# Substitutions at the interface of an antibody Fv with helicase BlpT

An arginine near the N terminus of the Streptococcus helicase BlpT lay at the heart of the site studied here, on a helix that also presented small nonpolar residues and an acidic patch.

Target sequence: MNTVLFQARANRLIEDVLKAFQLDKRGTMDELRLEKHLQEILQVLNESTDINRLTIRLEKFYQNASFLIGLGDVQLSEATKRAWRAYDQFHYDQVKPKLLLHGNTRLG

Starting Fv sequence: VH: EVQLVESGGGLVQPGGSLRLSCAASGFTFSSYAMNWVRQAPGKGLEWVSWISEDGDITYYADSVKGRFTISRDNAKNSLSLQMNSLRDEDTAVYYCARDIFDLYKLGMGVWGQGTTVTVSS VL: DIQMTQSPSSVSASVGDRVTITCRASQGKNIVVAWYQQKPGKAPKFLIYANTELDSGVPSRFSGSGSGTDFTLTISSLQPEDFATYYCLQHFVFPFTFGGGTKVEIK

Folding the sequences together gives this model.
Amino acid sequence: MNTVLFQARANRLIEDVLKAFQLDKRGTMDELRLEKHLQEILQVLNESTDINRLTIRLEKFYQNASFLIGLGDVQLSEATKRAWRAYDQFHYDQVKPKLLLHGNTRLG
Amino acid sequence: EVQLVESGGGLVQPGGSLRLSCAASGFTFSSYAMNWVRQAPGKGLEWVSWISEDGDITYYADSVKGRFTISRDNAKNSLSLQMNSLRDEDTAVYYCARDIFDLYKLGMGVWGQGTTVTVSS
Amino acid sequence: DIQMTQSPSSVSASVGDRVTITCRASQGKNIVVAWYQQKPGKAPKFLIYANTELDSGVPSRFSGSGSGTDFTLTISSLQPEDFATYYCLQHFVFPFTFGGGTKVEIK
């Protein structure tokens, strides 16, 4: 697992979600919040060099975005849904295992 | 075995239109994003456009945005670049390139031989 | 947009020389760079990805280094077949941008 490739993949997938979502959105408050979360995590990905801090920030982003997508006043096209599923799969495969390792850093 | 072959280049006047094609073979075309890259005579490489695997997401260089449209037909293993409102500075060799962006490798690893577009009065 | 400033624009060197080519990104902290070789009349050939990783079949005399905004391609012992123009590419964020190229000429 190459740190450079991990950060590049996360950034690319989230950038795709943002691009597709900006074409969909109608401007509800929850859509503006989702857009803000997408923009903020991309800034973190461009500025951070600490993979442990990055995985924590990716999880926070994921929880906030998933909440808005699942329960918020957010409309997603099929293109945006496909982009989100691609990130969701990456998050499950690459981010969650790092968080489990971090969350399991207790020595017993 | 993996091949990309561009076609559709030619001589065109400023303001004109041209459609480039790229035929893919030897790999599962629908599994890869694709790029167009161009090179003006005596100049360096310039990225032009990118399209996702299913065609839903596209990106363009600012220099071509609004004038060029990238598209793909996965049933025909074909990538296209529709070029409208052509300008002298669009004169270049145009390459299609297969994009790889995964956990193990990234880059434009497979390129066609290029097709030449000349925009001249 | 991220501009890639590549230097030098050209270099003349002898067979056996060590050649160093640099690229600098105008902004960003986690730039991901690929390197390409292009010979006259040919499509670019993929050399290096993810800043440091050699593509399959690329001779070990080629190496990539750097992180952040500063990246280097090194040819440890120049061979006659290495005369070409070399390009870096930032393949991290759209729009993707190439450096201006470095022409390597064999004396």

Numbering ran sequentially along each chain, with no antibody scheme applied, and the central arginine was target R12. Antibody residues are marked heavy or light. Each variant was compared with its parent, the best design up to that point. All structures and binding effects were computed rather than measured, and may be mistaken.

## The third CDRs along the N-terminal helix

According to the structural model, heavy F101P decreased binding to the target. The parent's phenylalanine, in CDR-H3, lay against target A8, R9 and R12, and its backbone formed a hydrogen bond with R9. The proline variant could not be placed reliably. Proline restricts the backbone and lacks an amide hydrogen, so it may have disrupted the loop geometry behind that bond. The parent was retained.

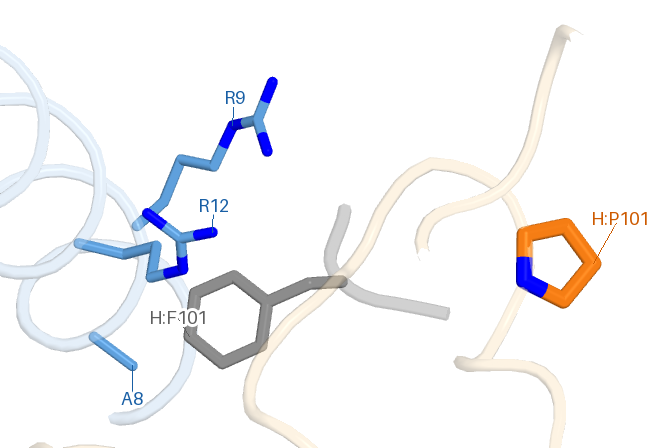
Heavy F101P is laid onto the parent's pose near target A8, R9 and R12, with the old side chain in gray, the new one in orange and target residues in blue. Each close-up shows one of several predicted models, with close polar atoms joined by dashes; some don't hold up in repeat predictions, and the text doesn't count them.

Heavy D102T/light V93S appeared to improve predicted binding greatly. In CDR-H3, the aspartate had grazed target L5 and R9, whereas the threonine grazed only R9. In CDR-L3, the serine kept the valine's marginal contact with target N11 and E15 but not with N46. Elsewhere, heavy I57 came to rest against target K19. These modest shifts did not explain so large a gain, and neither substitution could be credited alone. Both were carried forward.

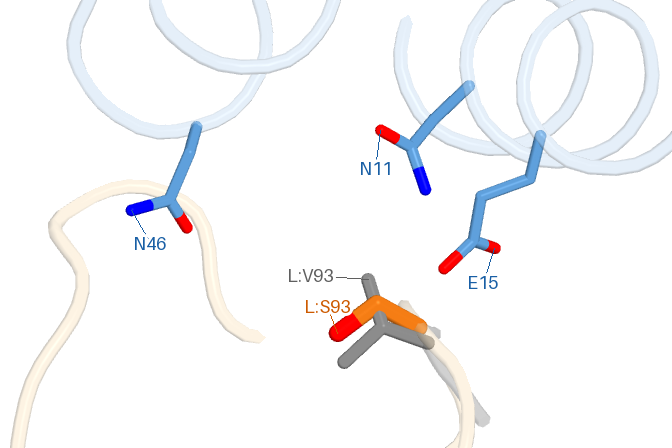
Light V93S is shown with target N11, E15 and N46.

Light F92T was predicted to be strongly unfavorable for binding. This CDR-L3 phenylalanine had spanned target A8, N11 and N46, with a backbone hydrogen bond to N11. No dependable pose emerged for the threonine variant. A short, branched side chain probably could not fill the space between helices that the aromatic ring had occupied, and the substitution was dropped.

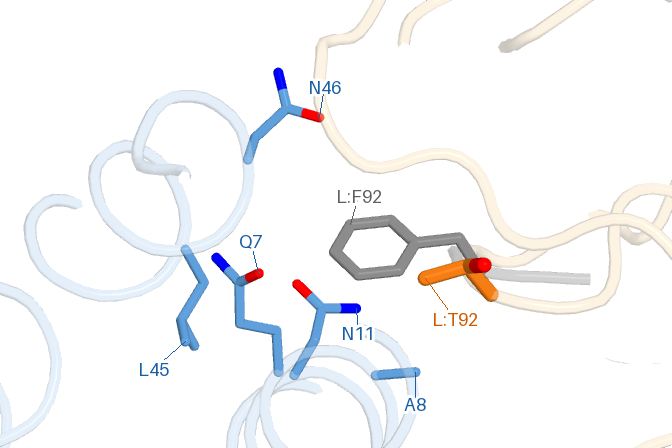
Light F92T is shown among target Q7, A8, N11, L45 and N46.

## CDR-H2 at target R82

With heavy A54 in place of aspartate (D54A), the antibody's hold on the target was expected to tighten greatly. The aspartate had formed a salt bridge with target R82, against which the alanine simply packed. Farther away, light N30 gained packing and a backbone hydrogen bond with target N46, and light F94 gained contact with target E15.

Heavy D56 also paired with target R82, so a second carboxylate may have added little attraction while repelling its neighbor and being costly to strip of water. On that reading, a salt bridge need not be a net benefit. This variant became the parent.

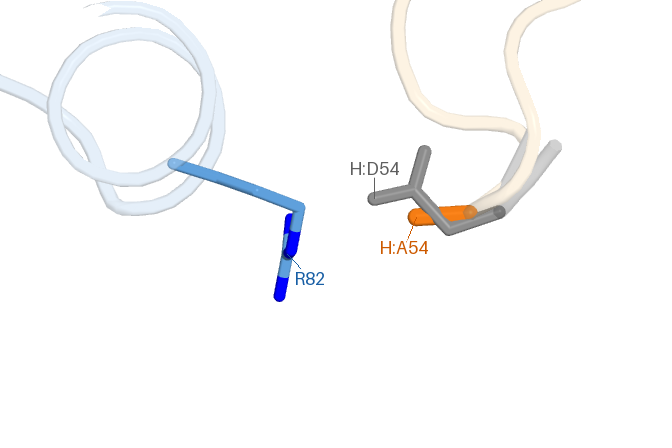
Heavy D54A is shown beside target R82.

## CDR-L3 at target R12, E15 and D16

Light F94R gave a gain in predicted affinity. The phenylalanine had rested on target R12 and E15, with a backbone hydrogen bond to E15. The arginine still lay along R12, but also hydrogen-bonded to its backbone and formed salt bridges with target E15 and D16. Light S93 acquired a hydrogen bond to E15 as well. Pairing with the acidic patch plausibly outweighed the cost of placing a positive charge near R12, and the substitution was kept.

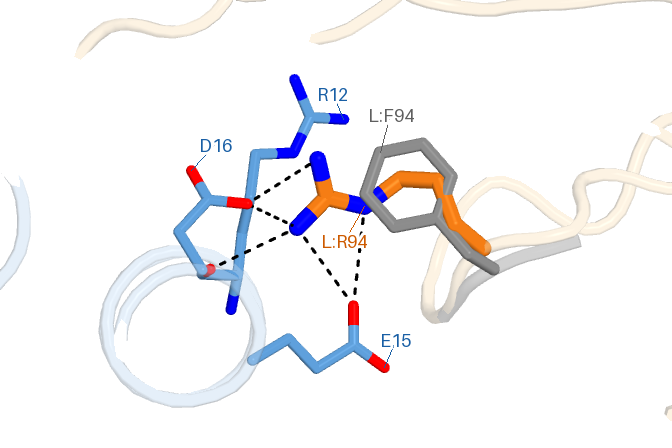
Light F94R is shown with target R12, E15 and D16.

Light F96Y was probably neutral for computed binding. The phenylalanine had only brushed target R12, while the tyrosine formed a hydrogen bond with it. Such a bond can merely replace one made with water, which may be why it brought no clear advantage. The parent was unchanged.

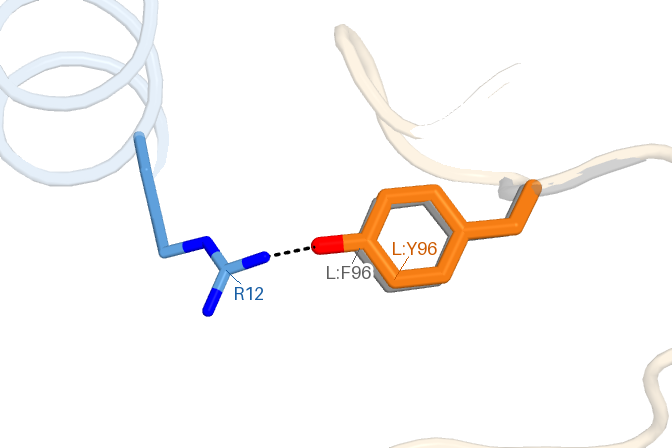
Light F96Y is shown next to target R12.

## CDR-H3 at target M1, R9 and Q94

In the model, heavy L103E left binding essentially unaffected. The leucine had packed against target M1, R9 and Q94. The glutamate kept the M1 contact and hydrogen-bonded to Q94, but no longer lay against R9. The polar gain seemed to balance the lost packing, and leucine was retained.

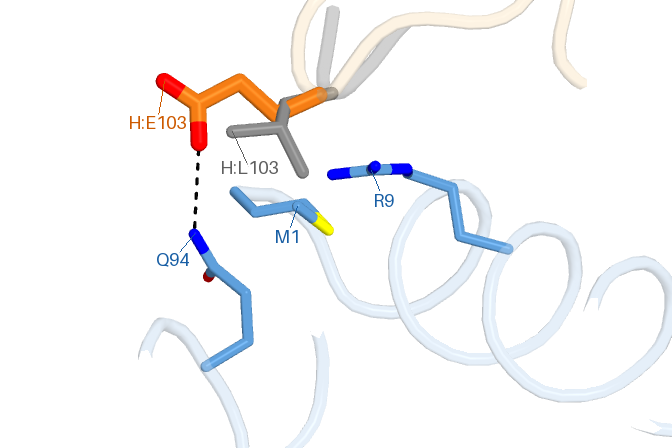
Heavy L103E is shown with target M1, R9 and Q94.

## Both chains around target D16

Heavy I57M/light R94D appeared to impair predicted binding severely. In CDR-H2, methionine preserved the isoleucine's contacts with target D16 and A20 but lost K19. The light-chain aspartate formed a salt bridge with target K19 and a backbone hydrogen bond to E15, giving up the arginine's salt bridges to E15 and D16 and its contacts with R12.

Heavy Y59 also lost its bond to the target E15 backbone, heavy F101 left target L13, and light F92 left target N46. New contacts from light K29 to target N46 and from light F96 to target R12 did not compensate. A negative charge facing the acidic patch was a likely liability, although the methionine's share could not be separated. Neither substitution was kept.

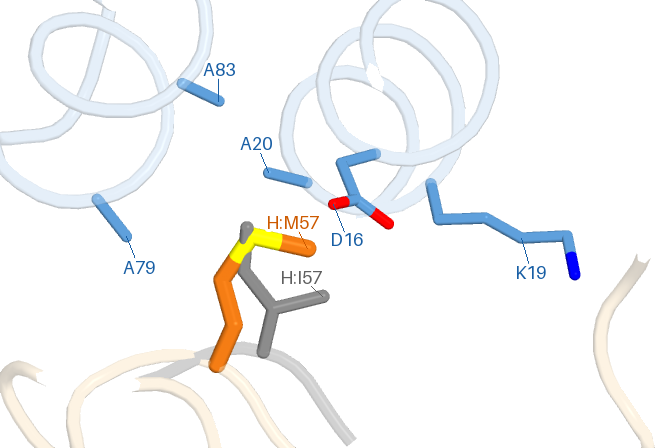
Heavy I57M is shown with target D16, K19, A20, A79 and A83.

## CDR-H3 near target L5

For heavy Y104D, the prediction was no appreciable effect on binding. Tyrosine and aspartate alike only skimmed target L5. Tolerance of so large a change in size and charge suggested that this side chain contributed little to the interface. The parent was retained.

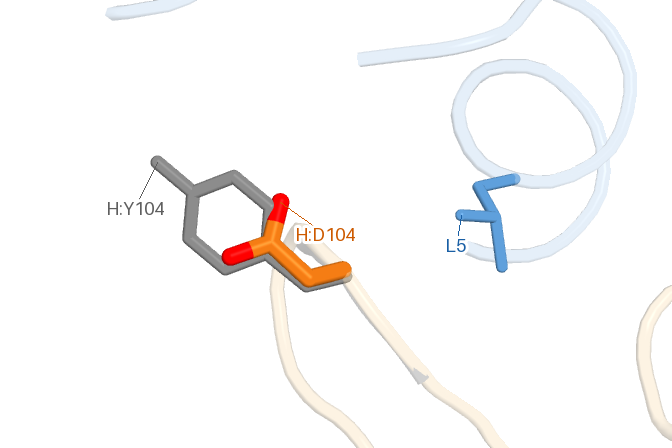
Heavy Y104D is shown near target L5.

With heavy T102N/L106D present, the antibody's grip was expected to stay about the same. At heavy position 102, a glancing contact with target R9 gave way to one with L5. At heavy position 106, aspartate lay against target L5 as leucine had, although a carboxylate is ordinarily a poor partner for a nonpolar side chain. Heavy F101 lost contact with target L13. The contacts did not show why these changes cost so little, and the pair was not carried forward.

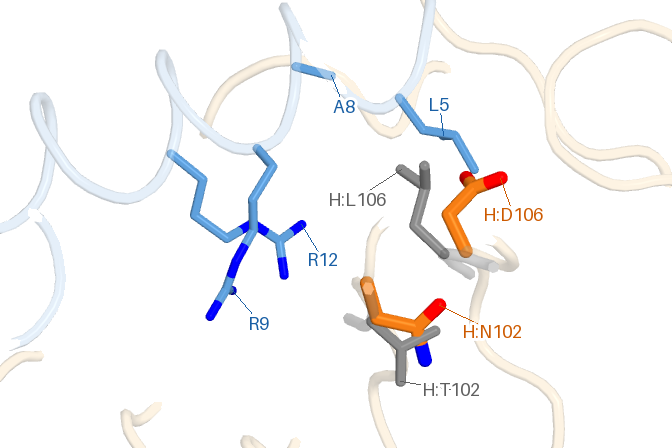
Heavy T102N/L106D is shown with target L5, A8, R9 and R12.

## The helix face from target A8 to A20

Heavy I57Q/light H91W produced a large loss of predicted affinity. The glutamine exchanged the isoleucine's packing across target D16, K19 and A20 for a hydrogen bond to the D16 backbone. In CDR-L3, the histidine had hydrogen-bonded to target R12, which the tryptophan scarcely reached. Heavy Y59 and light R94 lost their bonds to the target backbone at E15 and R12, respectively, and light F92 lost contact with target A8. Light K29 gained a backbone hydrogen bond to target N46.

The bulky indole may have displaced its neighbors, or the isoleucine's nonpolar surface may have been needed. The variant could not distinguish these explanations and was set aside.

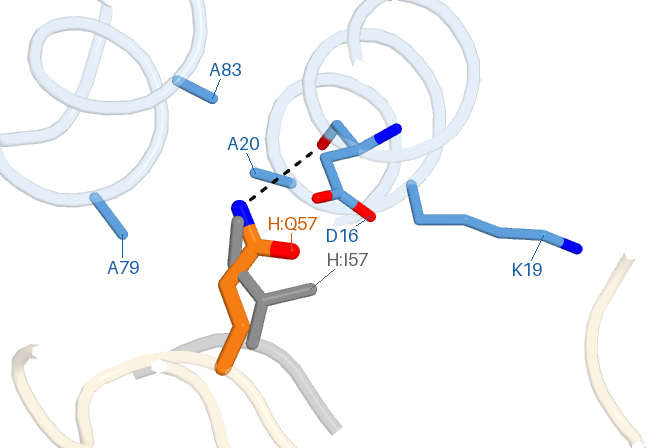
Heavy I57Q is shown with target D16, K19, A20, A79 and A83.

Heavy F101W probably made no difference to modelled binding. In this parent, the phenylalanine lay against target R9, R12 and L13. The tryptophan packed against A8 and R12 and added a hydrogen bond to the A8 backbone, while light R94 lost its packing with target R12. The backbone bond from heavy position 101 to target R9 survived, consistent with the main chain mattering more here than ring size. Phenylalanine was retained.

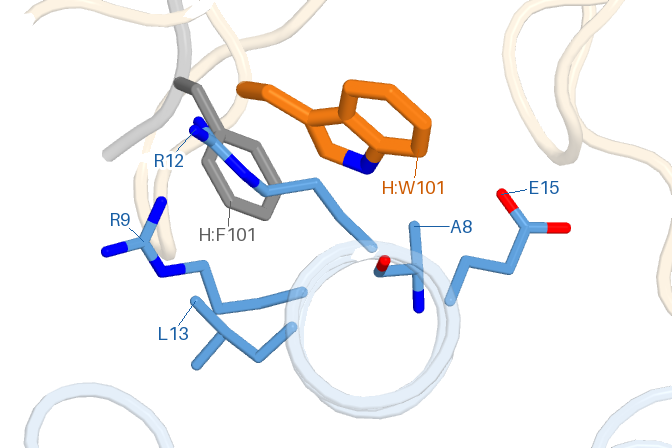
Heavy F101W is shown with target A8, R9, R12, L13 and E15.

## The third CDRs and the target's charged residues

According to the model, heavy L103D/light R94F decreased binding. The aspartate kept the leucine's contact with target M1 and replaced its other packing with a salt bridge to R9 and a hydrogen bond to Q94. The restored light-chain phenylalanine lay against target R12 and E15, but could not supply the salt bridges to E15 and D16. Light S93 lost its hydrogen bond to target E15, and light N30 its backbone-to-backbone bond with target N46. The earlier result for light F94R alone pointed to the reversion as the likelier cause, though heavy L103D was not tested separately. The parent was kept.

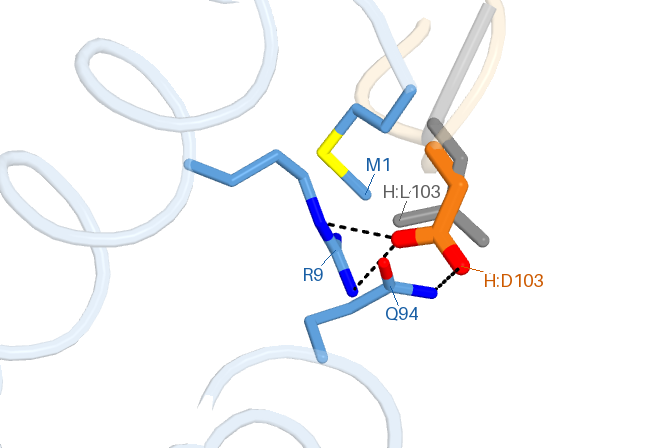
Heavy L103D is shown with target M1, R9 and Q94.

Heavy G109D appeared to have no real effect on predicted binding. Neither glycine nor aspartate made persistent contact with the target from this part of CDR-H3, so the added charge presumably had little to act on. The substitution was not adopted.

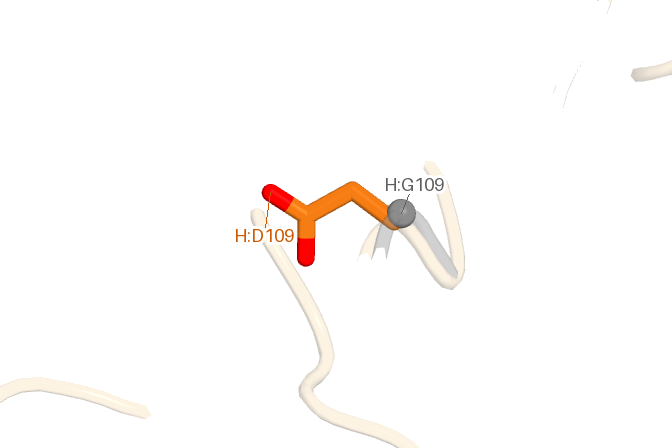
Heavy G109D is shown with no target residue near enough to be drawn.

Heavy F101E was predicted to be neither favorable nor unfavorable. The glutamate formed salt bridges with target R9 and R12 and still lay against R12, but gave up the ring's packing with R9 and L13. Light F96 gained contact with target R12, while heavy L106 lost contact with target L5. Like tryptophan, glutamate preserved the backbone hydrogen bond to R9. That such different side chains were tolerated, when proline was not, supported a mainly backbone requirement at this position. The parent was again retained.

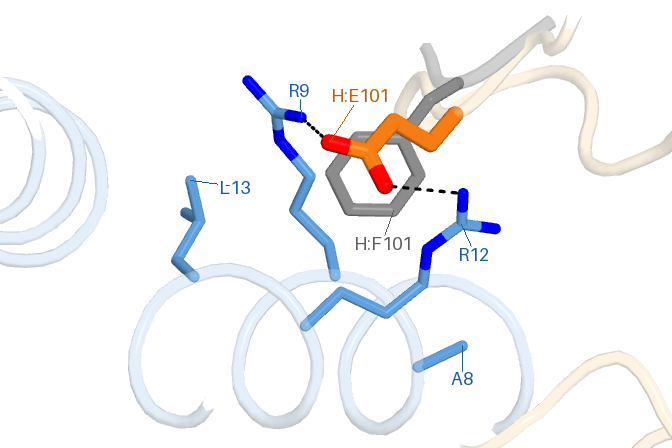
Heavy F101E is shown with target A8, R9, R12 and L13.

## The whole interface

The best design overall carried heavy D54A/D102T and light V93S/F94R. It was predicted to bind far better than the starting Fv, and its interface was modelled with confidence.

Final Fv sequence: VH: EVQLVESGGGLVQPGGSLRLSCAASGFTFSSYAMNWVRQAPGKGLEWVSWISEAGDITYYADSVKGRFTISRDNAKNSLSLQMNSLRDEDTAVYYCARDIFTLYKLGMGVWGQGTTVTVSS VL: DIQMTQSPSSVSASVGDRVTITCRASQGKNIVVAWYQQKPGKAPKFLIYANTELDSGVPSRFSGSGSGTDFTLTISSLQPEDFATYYCLQHFSRPFTFGGGTKVEIK

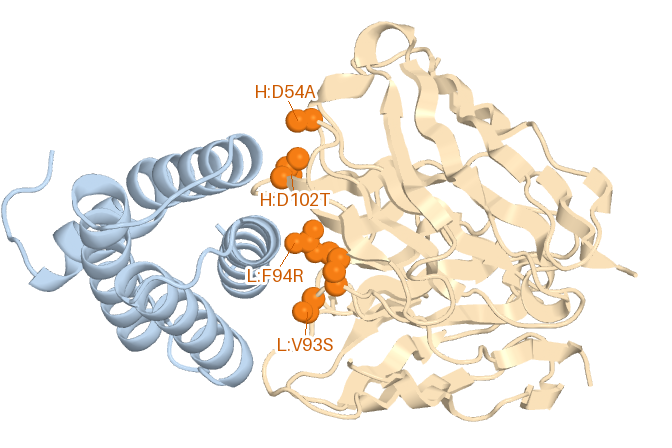
The final complex is shown with the target in pale blue, the antibody in pale orange and the side chains that differ from the start as orange spheres.

The predictions favored a CDR-L3 closely matched to the target's N-terminal helix. This meant a large aromatic side chain at light position 92, spanning target A8, N11 and N46, and arginine at light position 94, pairing with target E15 and D16. A small polar serine between them also bonded to E15. Target R12 was held by a hydrogen bond from light H91 and a salt bridge from heavy D99, while light K29 and N30 bound the target backbone around N46.

On the heavy chain, the predictions favored a residue at position 101 able to keep its backbone bond to target R9, whether aromatic or acidic. At target R82, they preferred a small neutral residue at heavy position 54 alongside the acidic heavy D56. Heavy I57 and Y59 covered the region of target D16 and K19, although the evidence for keeping heavy I57, like that for light H91, came only from paired substitutions.

The changes to avoid, as predicted, were proline at heavy position 101, threonine in place of the ring at light position 92, and loss of the positive charge at light position 94. New polar contacts at light position 96 or heavy positions 101 and 103 brought no computed benefit in themselves, nor did acidic side chains at the peripheral heavy positions 104 and 109.